# Reviewing a minibinder against a HAD hydrolase

An exposed leucine, set between acidic and basic neighbours on a helix, marked this site on the HAD hydrolase (family IA, variant 3) of Pseudoramibacter alactolyticus. Every structure and binding outcome here was predicted, and nothing was measured.

Target: MCTKRRFGRIFSPYYEALGHLPLKPGAAEILSFLKQRNVKIALATSTRAALAQRELADAGIDGYFDIVVGGDMIARSKPAPDIFLSAAKAVQLPPSGCYIIEDSYNGIRAAASANARPIMVPDQVAPDGEMENLAEQILPNLFETRAYLEKQI

Starting 94-residue minibinder: SSNYDMRYTPLGPNEGAFIVKNGNHIIDVFWDLKEDGDDKWLEFLFIDARNPVDQVILEIEVTDEIEAMSADELEEFMRSEITAAIDEQFPDFQ

Co-folded model of the target and the binder:
């Protein structure tokens, strides 16, 4: 039997914000903002998905996330793009339309490798020249990150 | 037929992502195996970075021939089908 093919079309006007598990100041505010704008929200974490979901529920913020991708769901960890490509696939969005909020060098490398839009929010390690080249923005905290996204979305 | 620059990332045994490039033009292609009762098909979602709101789905019935393919054979089959679909559905993709 020859290959049977069926084509269809989908319209998908939403952007996605992907990021680190947000226990940081400004997290609730940026999540609320994204939800108000109907932006799909994913958590992409090296932690196992079941544990991450329990941590979100314990923090009372699980309702913001459309999908959780854990380290147990991917073959290669950051800086490989796998976790972010898996998240984008799950919400059916192009990686190039997805902002990825990350605090680590390997997270920014993974986001860039996925052809996504990396926003670096440094925590313990100052950004270097590589991070300045790879990140769309380097912002000091999640409050400034929300202010930036308010202008973009 | 065209030879596009395709990078493949397997995301699991029955799913993956292709990044298809022609210069600065990118089409992301996600695939997975779908089942509904006795029906099995490969589902491909094409997202053109220049027009990401208008997405194309390709469905290919899983035949006995496809089921018998090795992982490498299946990847080659998918690359061929993706190329053909892009040529048909994305005429402005050089």
């Amino acid at each position: 039997m020859c290959t049977k093919r069926r084509f269809g079309r989908i319209f998908s006007p939403y952007y996605e914000a992907l990021g680190h598990l947000p226990l940081k100041p400004g997290a609730a505010e940026i999540l609320s903002f994204l939800k108000q704008r109907n932006v799909k929200i994913a958590l992409a974490t090296s932690t196992r998905a079941a544990l991450a979901q329990r941590e979100l529920a314990d923090a009372g913020i699980d309702g913001y996330f459309d999908i959780v991708v854990g380290g147990d769901m991917i073959a290669r960890s950051k800086p490989a793009p796998d976790i972010f490509l898996s998240a984008a696939k799950a919400v059916q969005l192009p990686p190039s339309g997805c902002y990825i909020i990350e605090d680590s060098y390997n997270g920014i490398r993974a986001a860039a490798s996925a052809n996504a839009r990396p926003i670096m929010v440094p925590d313990q390690v100052a950004p270097d020249g590589e991070m300045e080249n790879l990140a769309e923005q380097i912002l000091p905290n999640l409050f400034e990150t929300r202010a930036y996204l308010e202008k973009q979305i | 037929s065209s030879n596009y620059d395709m990078r493949y990332t397997p995301l699991g045994p029955n799913e993956g992502a292709f990044i298809v490039k022609n210069g600065n033009h990118i089409i992301d292609v996600f695939w997975d195996l779908k089942e509904d009762g006795d029906d099995k098909w490969l589902e491909f979602l094409f997202i053109d970075a220049r027009n990401p709101v208008d997405q194309v789905i390709l469905e290919i019935e899983v035949t006995d021939e496809i089921e018998a393919m090795s992982a490498d054979e299946l990847e080659e089959f998918m690359r061929s089908e993706i190329t053909a679909a892009i040529d048909e559905q994305f005429p402005d993709f050089q």

That leucine was L85. The binder laid its sheet over this helix and the target's Q92 to P95 loop, while its fifth strand paired with the target's N-terminal segment. Each mutant was made from, and compared with, the baseline: the best design up to that point.

## 1. T9Y and I47L

With T9Y and I47L, the mutant came out far ahead in the prediction. On strand 1, threonine had touched target D82 and L85, whereas tyrosine covered P81 and L85, plausibly a good nonpolar bed for a ring. On strand 4, L47 kept target L93 and P94 and added Q92. Binder R7 lost its hydrogen bond to the target's S113 backbone. Both mutations entered the baseline, their separate shares unknown.

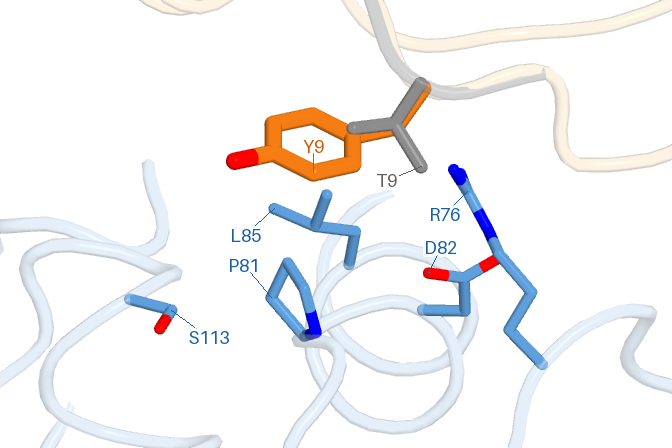
T9Y near target P81, D82 and L85, with the old side chain gray, the new one orange and target residues blue. These views use one predicted model apiece and draw its polar contacts as dashes; the text goes by what most predictions agree on, which may be fewer bonds.

## 2. I19V and F30L

Pairing I19V with F30L put the mutant far behind in the prediction. I19 on strand 2 had rested against target A114, and F30 on strand 3 against A88, K89 and P95. The mutant had no reliable placement. Smaller side chains may have left these patches underfilled, though either mutation could have been responsible.

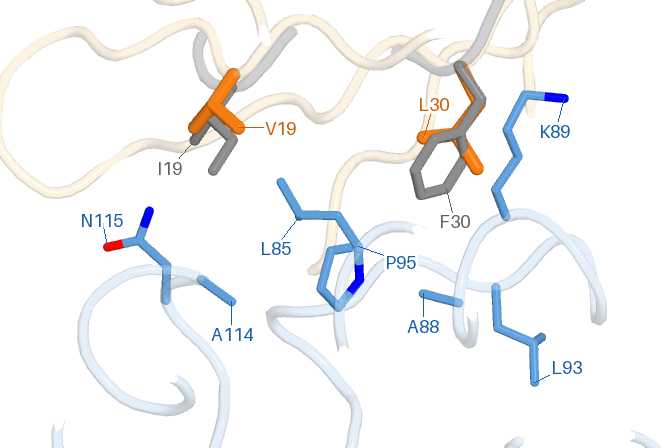
F30L and I19V beside target A88, K89, P95 and A114.

## 3. F30L, E59G and E61R

The prediction placed F30L, E59G and E61R far behind the baseline. On strand 5, E59 had held target R6 through a backbone hydrogen bond and a salt bridge, while E61 had grazed K4. No dependable pose emerged. Besides losing the F30 ring, the mutant probably suffered from a flexible glycine in a strand and added positive charge beside a basic target segment.

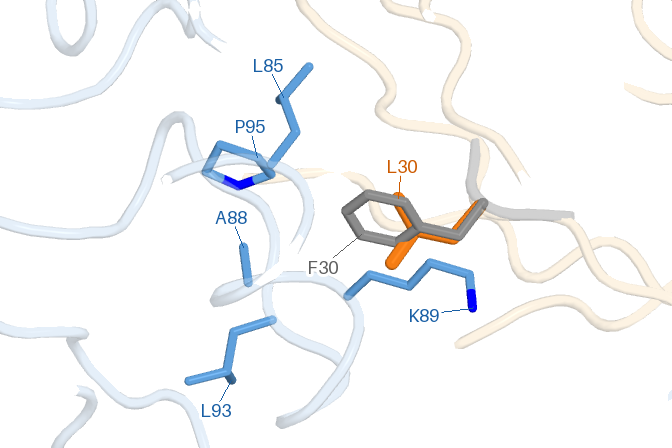
F30L laid onto the baseline pose, among target A88, K89 and P95.

## 4. L47M and E88M

L47M with E88M came out about level in the prediction, and neither was kept. M47 retained target L93 and P94 but gave up Q92. On helix 2, M88 lay against target F7 as glutamate had, and binder D28 gained a hydrogen bond to target S96. Position 47 seemed to tolerate another nonpolar side chain of similar size.

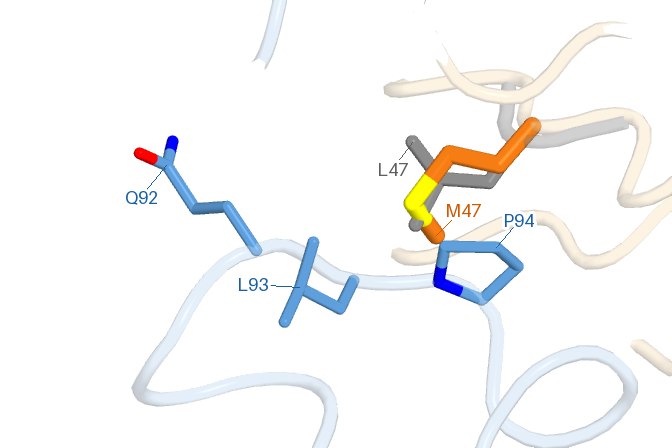
L47M against target Q92, L93 and P94.

## 5. Y9F and L45K

The mutant carrying Y9F and L45K fell behind in the prediction. F9 still covered target P81 and L85, while K45 on strand 4 replaced leucine's packing against target Q92 with a hydrogen bond. Binder R7 also gained hydrogen bonds to target S113. These polar gains apparently did not repay the loss of the tyrosine hydroxyl, the leucine packing, or both.

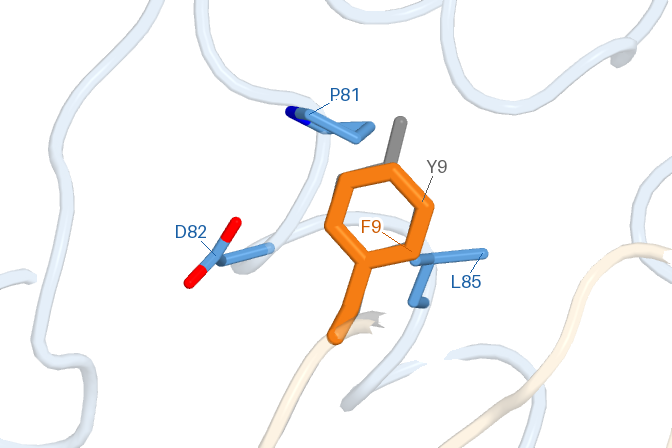
Y9F near target P81, D82 and L85, with the old binder laid onto the new pose.

## 6. Y9K, I26Q and L47I

Together, Y9K, I26Q and L47I came out far behind in the prediction. The complex could not be modelled with confidence. Lysine removed the ring from target P81 and L85, glutamine replaced the strand 3 isoleucine that had touched target N115, and position 47 reverted to its starting residue. Lost nonpolar packing was a likely cause.

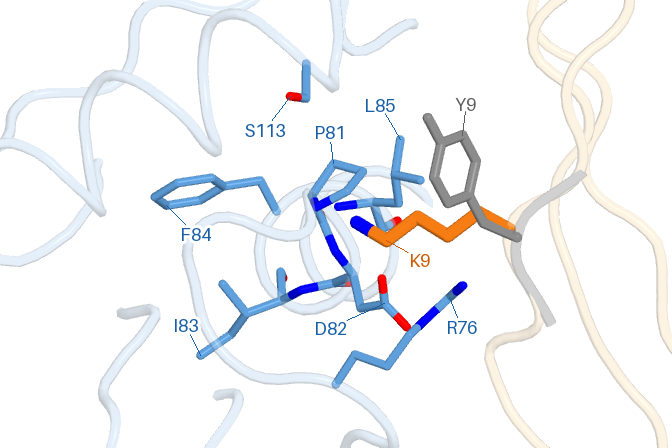
Y9K superimposed on the baseline pose, near target P81, D82 and L85.

## 7. I19Y and W31D

I19Y and W31D left the mutant behind the baseline in the prediction. Position 19 moved from target A114 to N115, which binder I26 stopped touching, while binder D28 gained hydrogen bonds to target S96. Position 31 only brushed target K89 before and after. Tyrosine may have crowded I26, or aspartate, a poor strand former, may have unsettled strand 3.

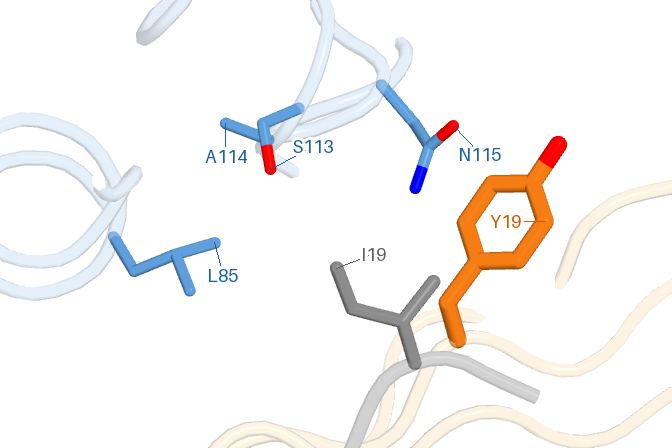
I19Y beside target L85, S113, A114 and N115.

## 8. D28E and F30P

Combining D28E with F30P sent the mutant far behind in the prediction. Both original strand 3 residues had touched target P95, and their replacements yielded no trustworthy pose. Proline was the likelier culprit, since it removed both the aromatic ring and a backbone NH that strands use for pairing.

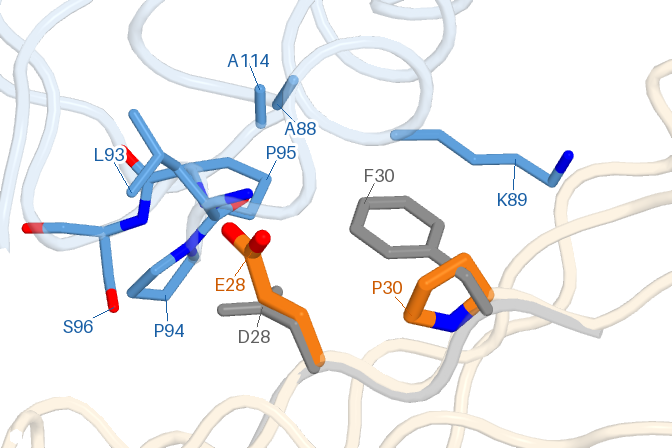
D28E and F30P laid onto the baseline pose, near target A88, K89, P95 and S96.

## 9. Y9R and F30N

Y9R plus F30N ended far behind in the prediction. The binder's position was too uncertain to assign new contacts. Polar side chains had replaced the rings over target P81 and L85 and over A88, K89 and P95, presumably stripping nonpolar cover from both patches.

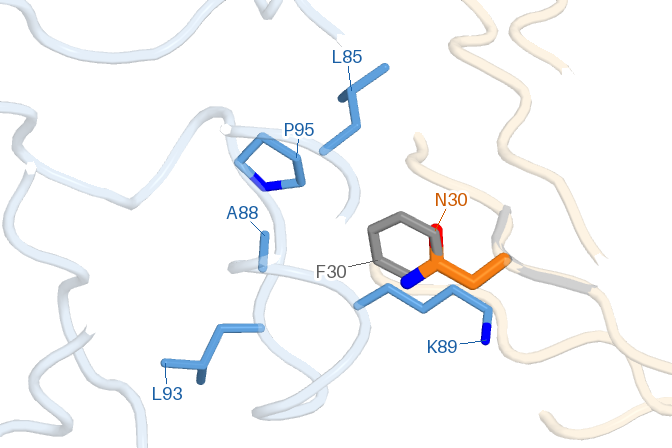
F30N overlaid on the baseline pose, with target A88, K89 and P95.

## 10. F30R and D54V

In the prediction, the F30R and D54V mutant came out far behind. It found no convincing pose. Arginine would have put positive charge beside target K89, and valine could not keep the salt bridge that binder loop residue D54 had made with target R9. Either could have contributed.

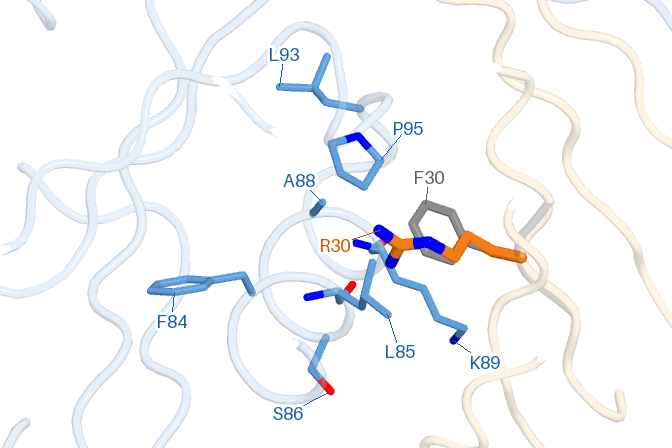
F30R placed on the baseline pose, among target L85, A88, K89 and P95.

## 11. D28F and Q55R

D28F and Q55R moved the mutant ahead in the prediction. Where D28 had touched only target P95, F28 spread across P94, P95, S96 and N115, and the pose shifted. In the binder loop, R55 kept the hydrogen bond to the target's Q92 backbone but lost glutamine's contacts with target I10. Aromatic rings pack well on prolines, which suggested an explanation, although F28 was not tested alone. Both mutations joined the baseline.

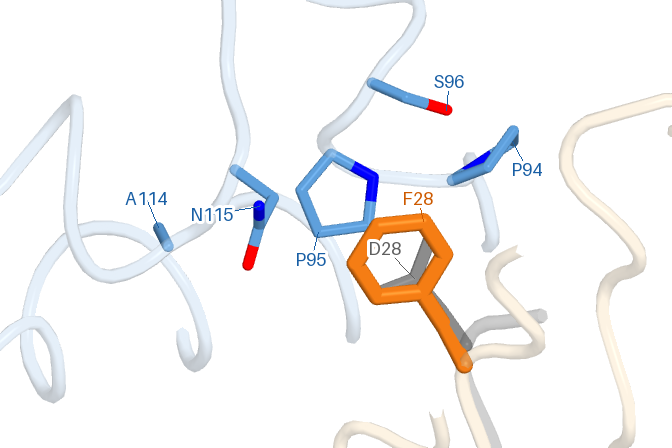
D28F against target P94, P95, S96 and N115.

## 12. F30L, L45N and R55D

The combination of F30L, L45N and R55D landed far behind in the prediction. L30 reached target K89 but missed A88 and P95, as if too small to span the patch. N45 traded packing on target Q92 for a hydrogen bond, and D55 made no lasting contact. Binder A17 and P52 also let go of target L85 and P94, respectively, suggesting a wider loosening.

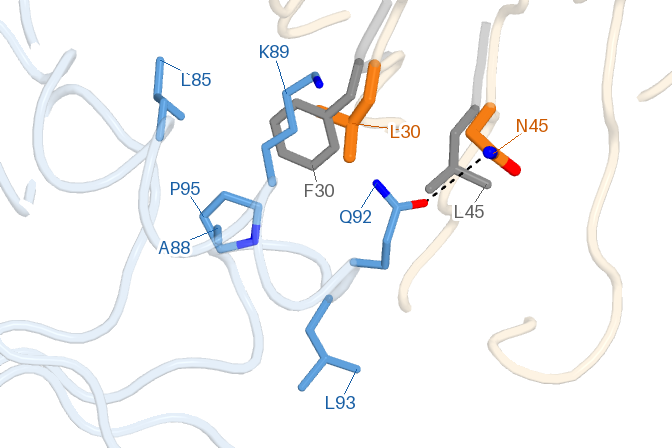
F30L and L45N beside target A88, K89, Q92 and P95.

## 13. L11E, A17F and F28L

With L11E, A17F and F28L, the mutant dropped far behind in the prediction. No pose was credible, leaving only the old contacts as clues. L11 on strand 1 had touched target D82 and L85, so glutamate risked repulsion from D82. Phenylalanine may have overfilled the space where A17 on strand 2 met L85, and F28L removed the ring from the target's prolines.

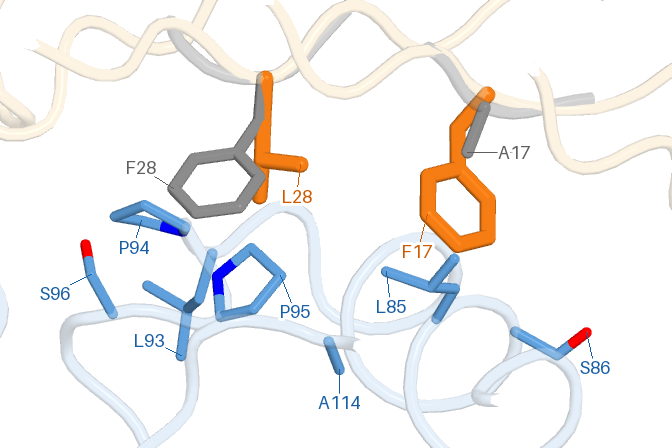
F28L and A17F laid onto the baseline pose, near target L85, P94 and P95.

## 14. N3D, V53D and V56Y

The prediction put N3D, V53D and V56Y ahead of the baseline. Neither loop position 3 nor position 56 on strand 5 held a steady target contact before or after. In its loop, D53 grazed target T3 and K4 where valine had had no consistent partner, and binder R55 gained packing against target Q92. Attraction to K4 may have helped, but the contacts explained little. All three mutations were carried forward.

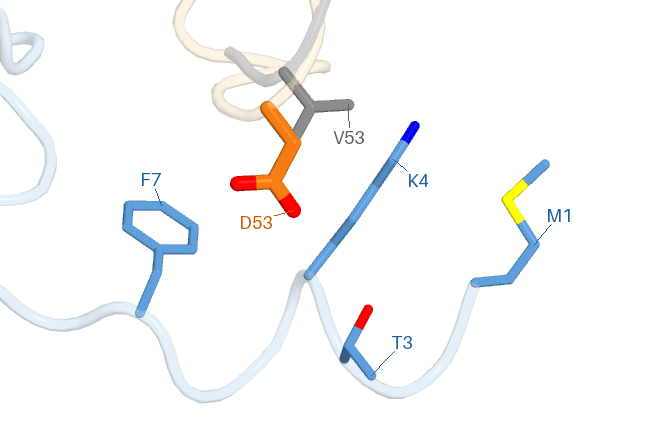
V53D near target M1, T3, K4 and F7.

## 15. Y9L and I26A

Y9L together with I26A came out far behind in the prediction. L9 still touched target P81 and L85, but A26 no longer reached N115, and the pose shifted. Binder A17, I19 and R55 lost their packing on target L85, A114 and Q92, respectively. Binder R7 gained hydrogen bonds to target S113 and L47 picked up Q92, apparently too little to offset a poorly seated sheet. The baseline stood.

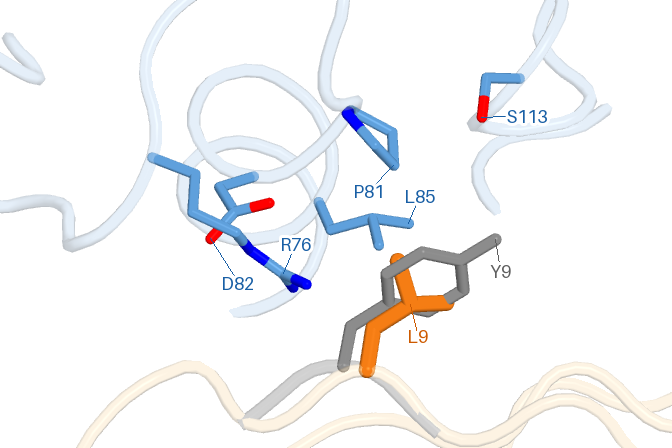
Y9L beside target P81, D82, L85 and S113.

## The resulting design

The best design was mutant 14, which carried N3D, T9Y, D28F, I47L, V53D, Q55R and V56Y. It came out far ahead of the start in the prediction, with a confidently modelled interface.

Final sequence: SSDYDMRYYPLGPNEGAFIVKNGNHIIFVFWDLKEDGDDKWLEFLFLDARNPDDRYILEIEVTDEIEAMSADELEEFMRSEITAAIDEQFPDFQ

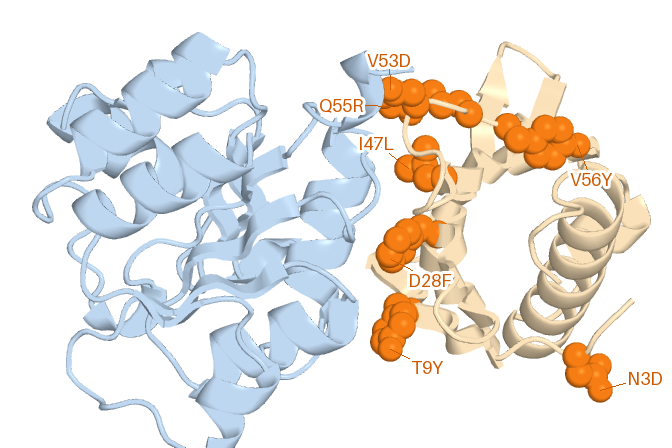
The whole final complex, with the target pale blue, the binder pale orange and side chains that differ from the start as orange spheres.

## What this target wanted

The predictions favored a largely nonpolar sheet face carrying aromatic rings: binder Y9 over target P81 and L85, F28 over P94 and P95, and F30 across A88, K89 and P95. Every mutant that replaced F30 fell far behind, though mutations always came in groups, so each position's role remained an inference.

Around the rings, binder L11, a small A17 and I19 enclosed target L85, I26 met N115, and L45 and L47 lined Q92 to P94, with methionine seemingly tolerated at 47. Charged side chains had specific partners: binder E15 and D32 formed salt bridges with target K89, and R55 hydrogen-bonded to the Q92 backbone.

The predictions disfavored mutants that shrank the rings, enlarged A17, put proline in strand 3, or exchanged nonpolar packing residues for polar ones. Extra hydrogen bonds to target Q92, S96 or S113 did not appear worth the packing given up alongside them.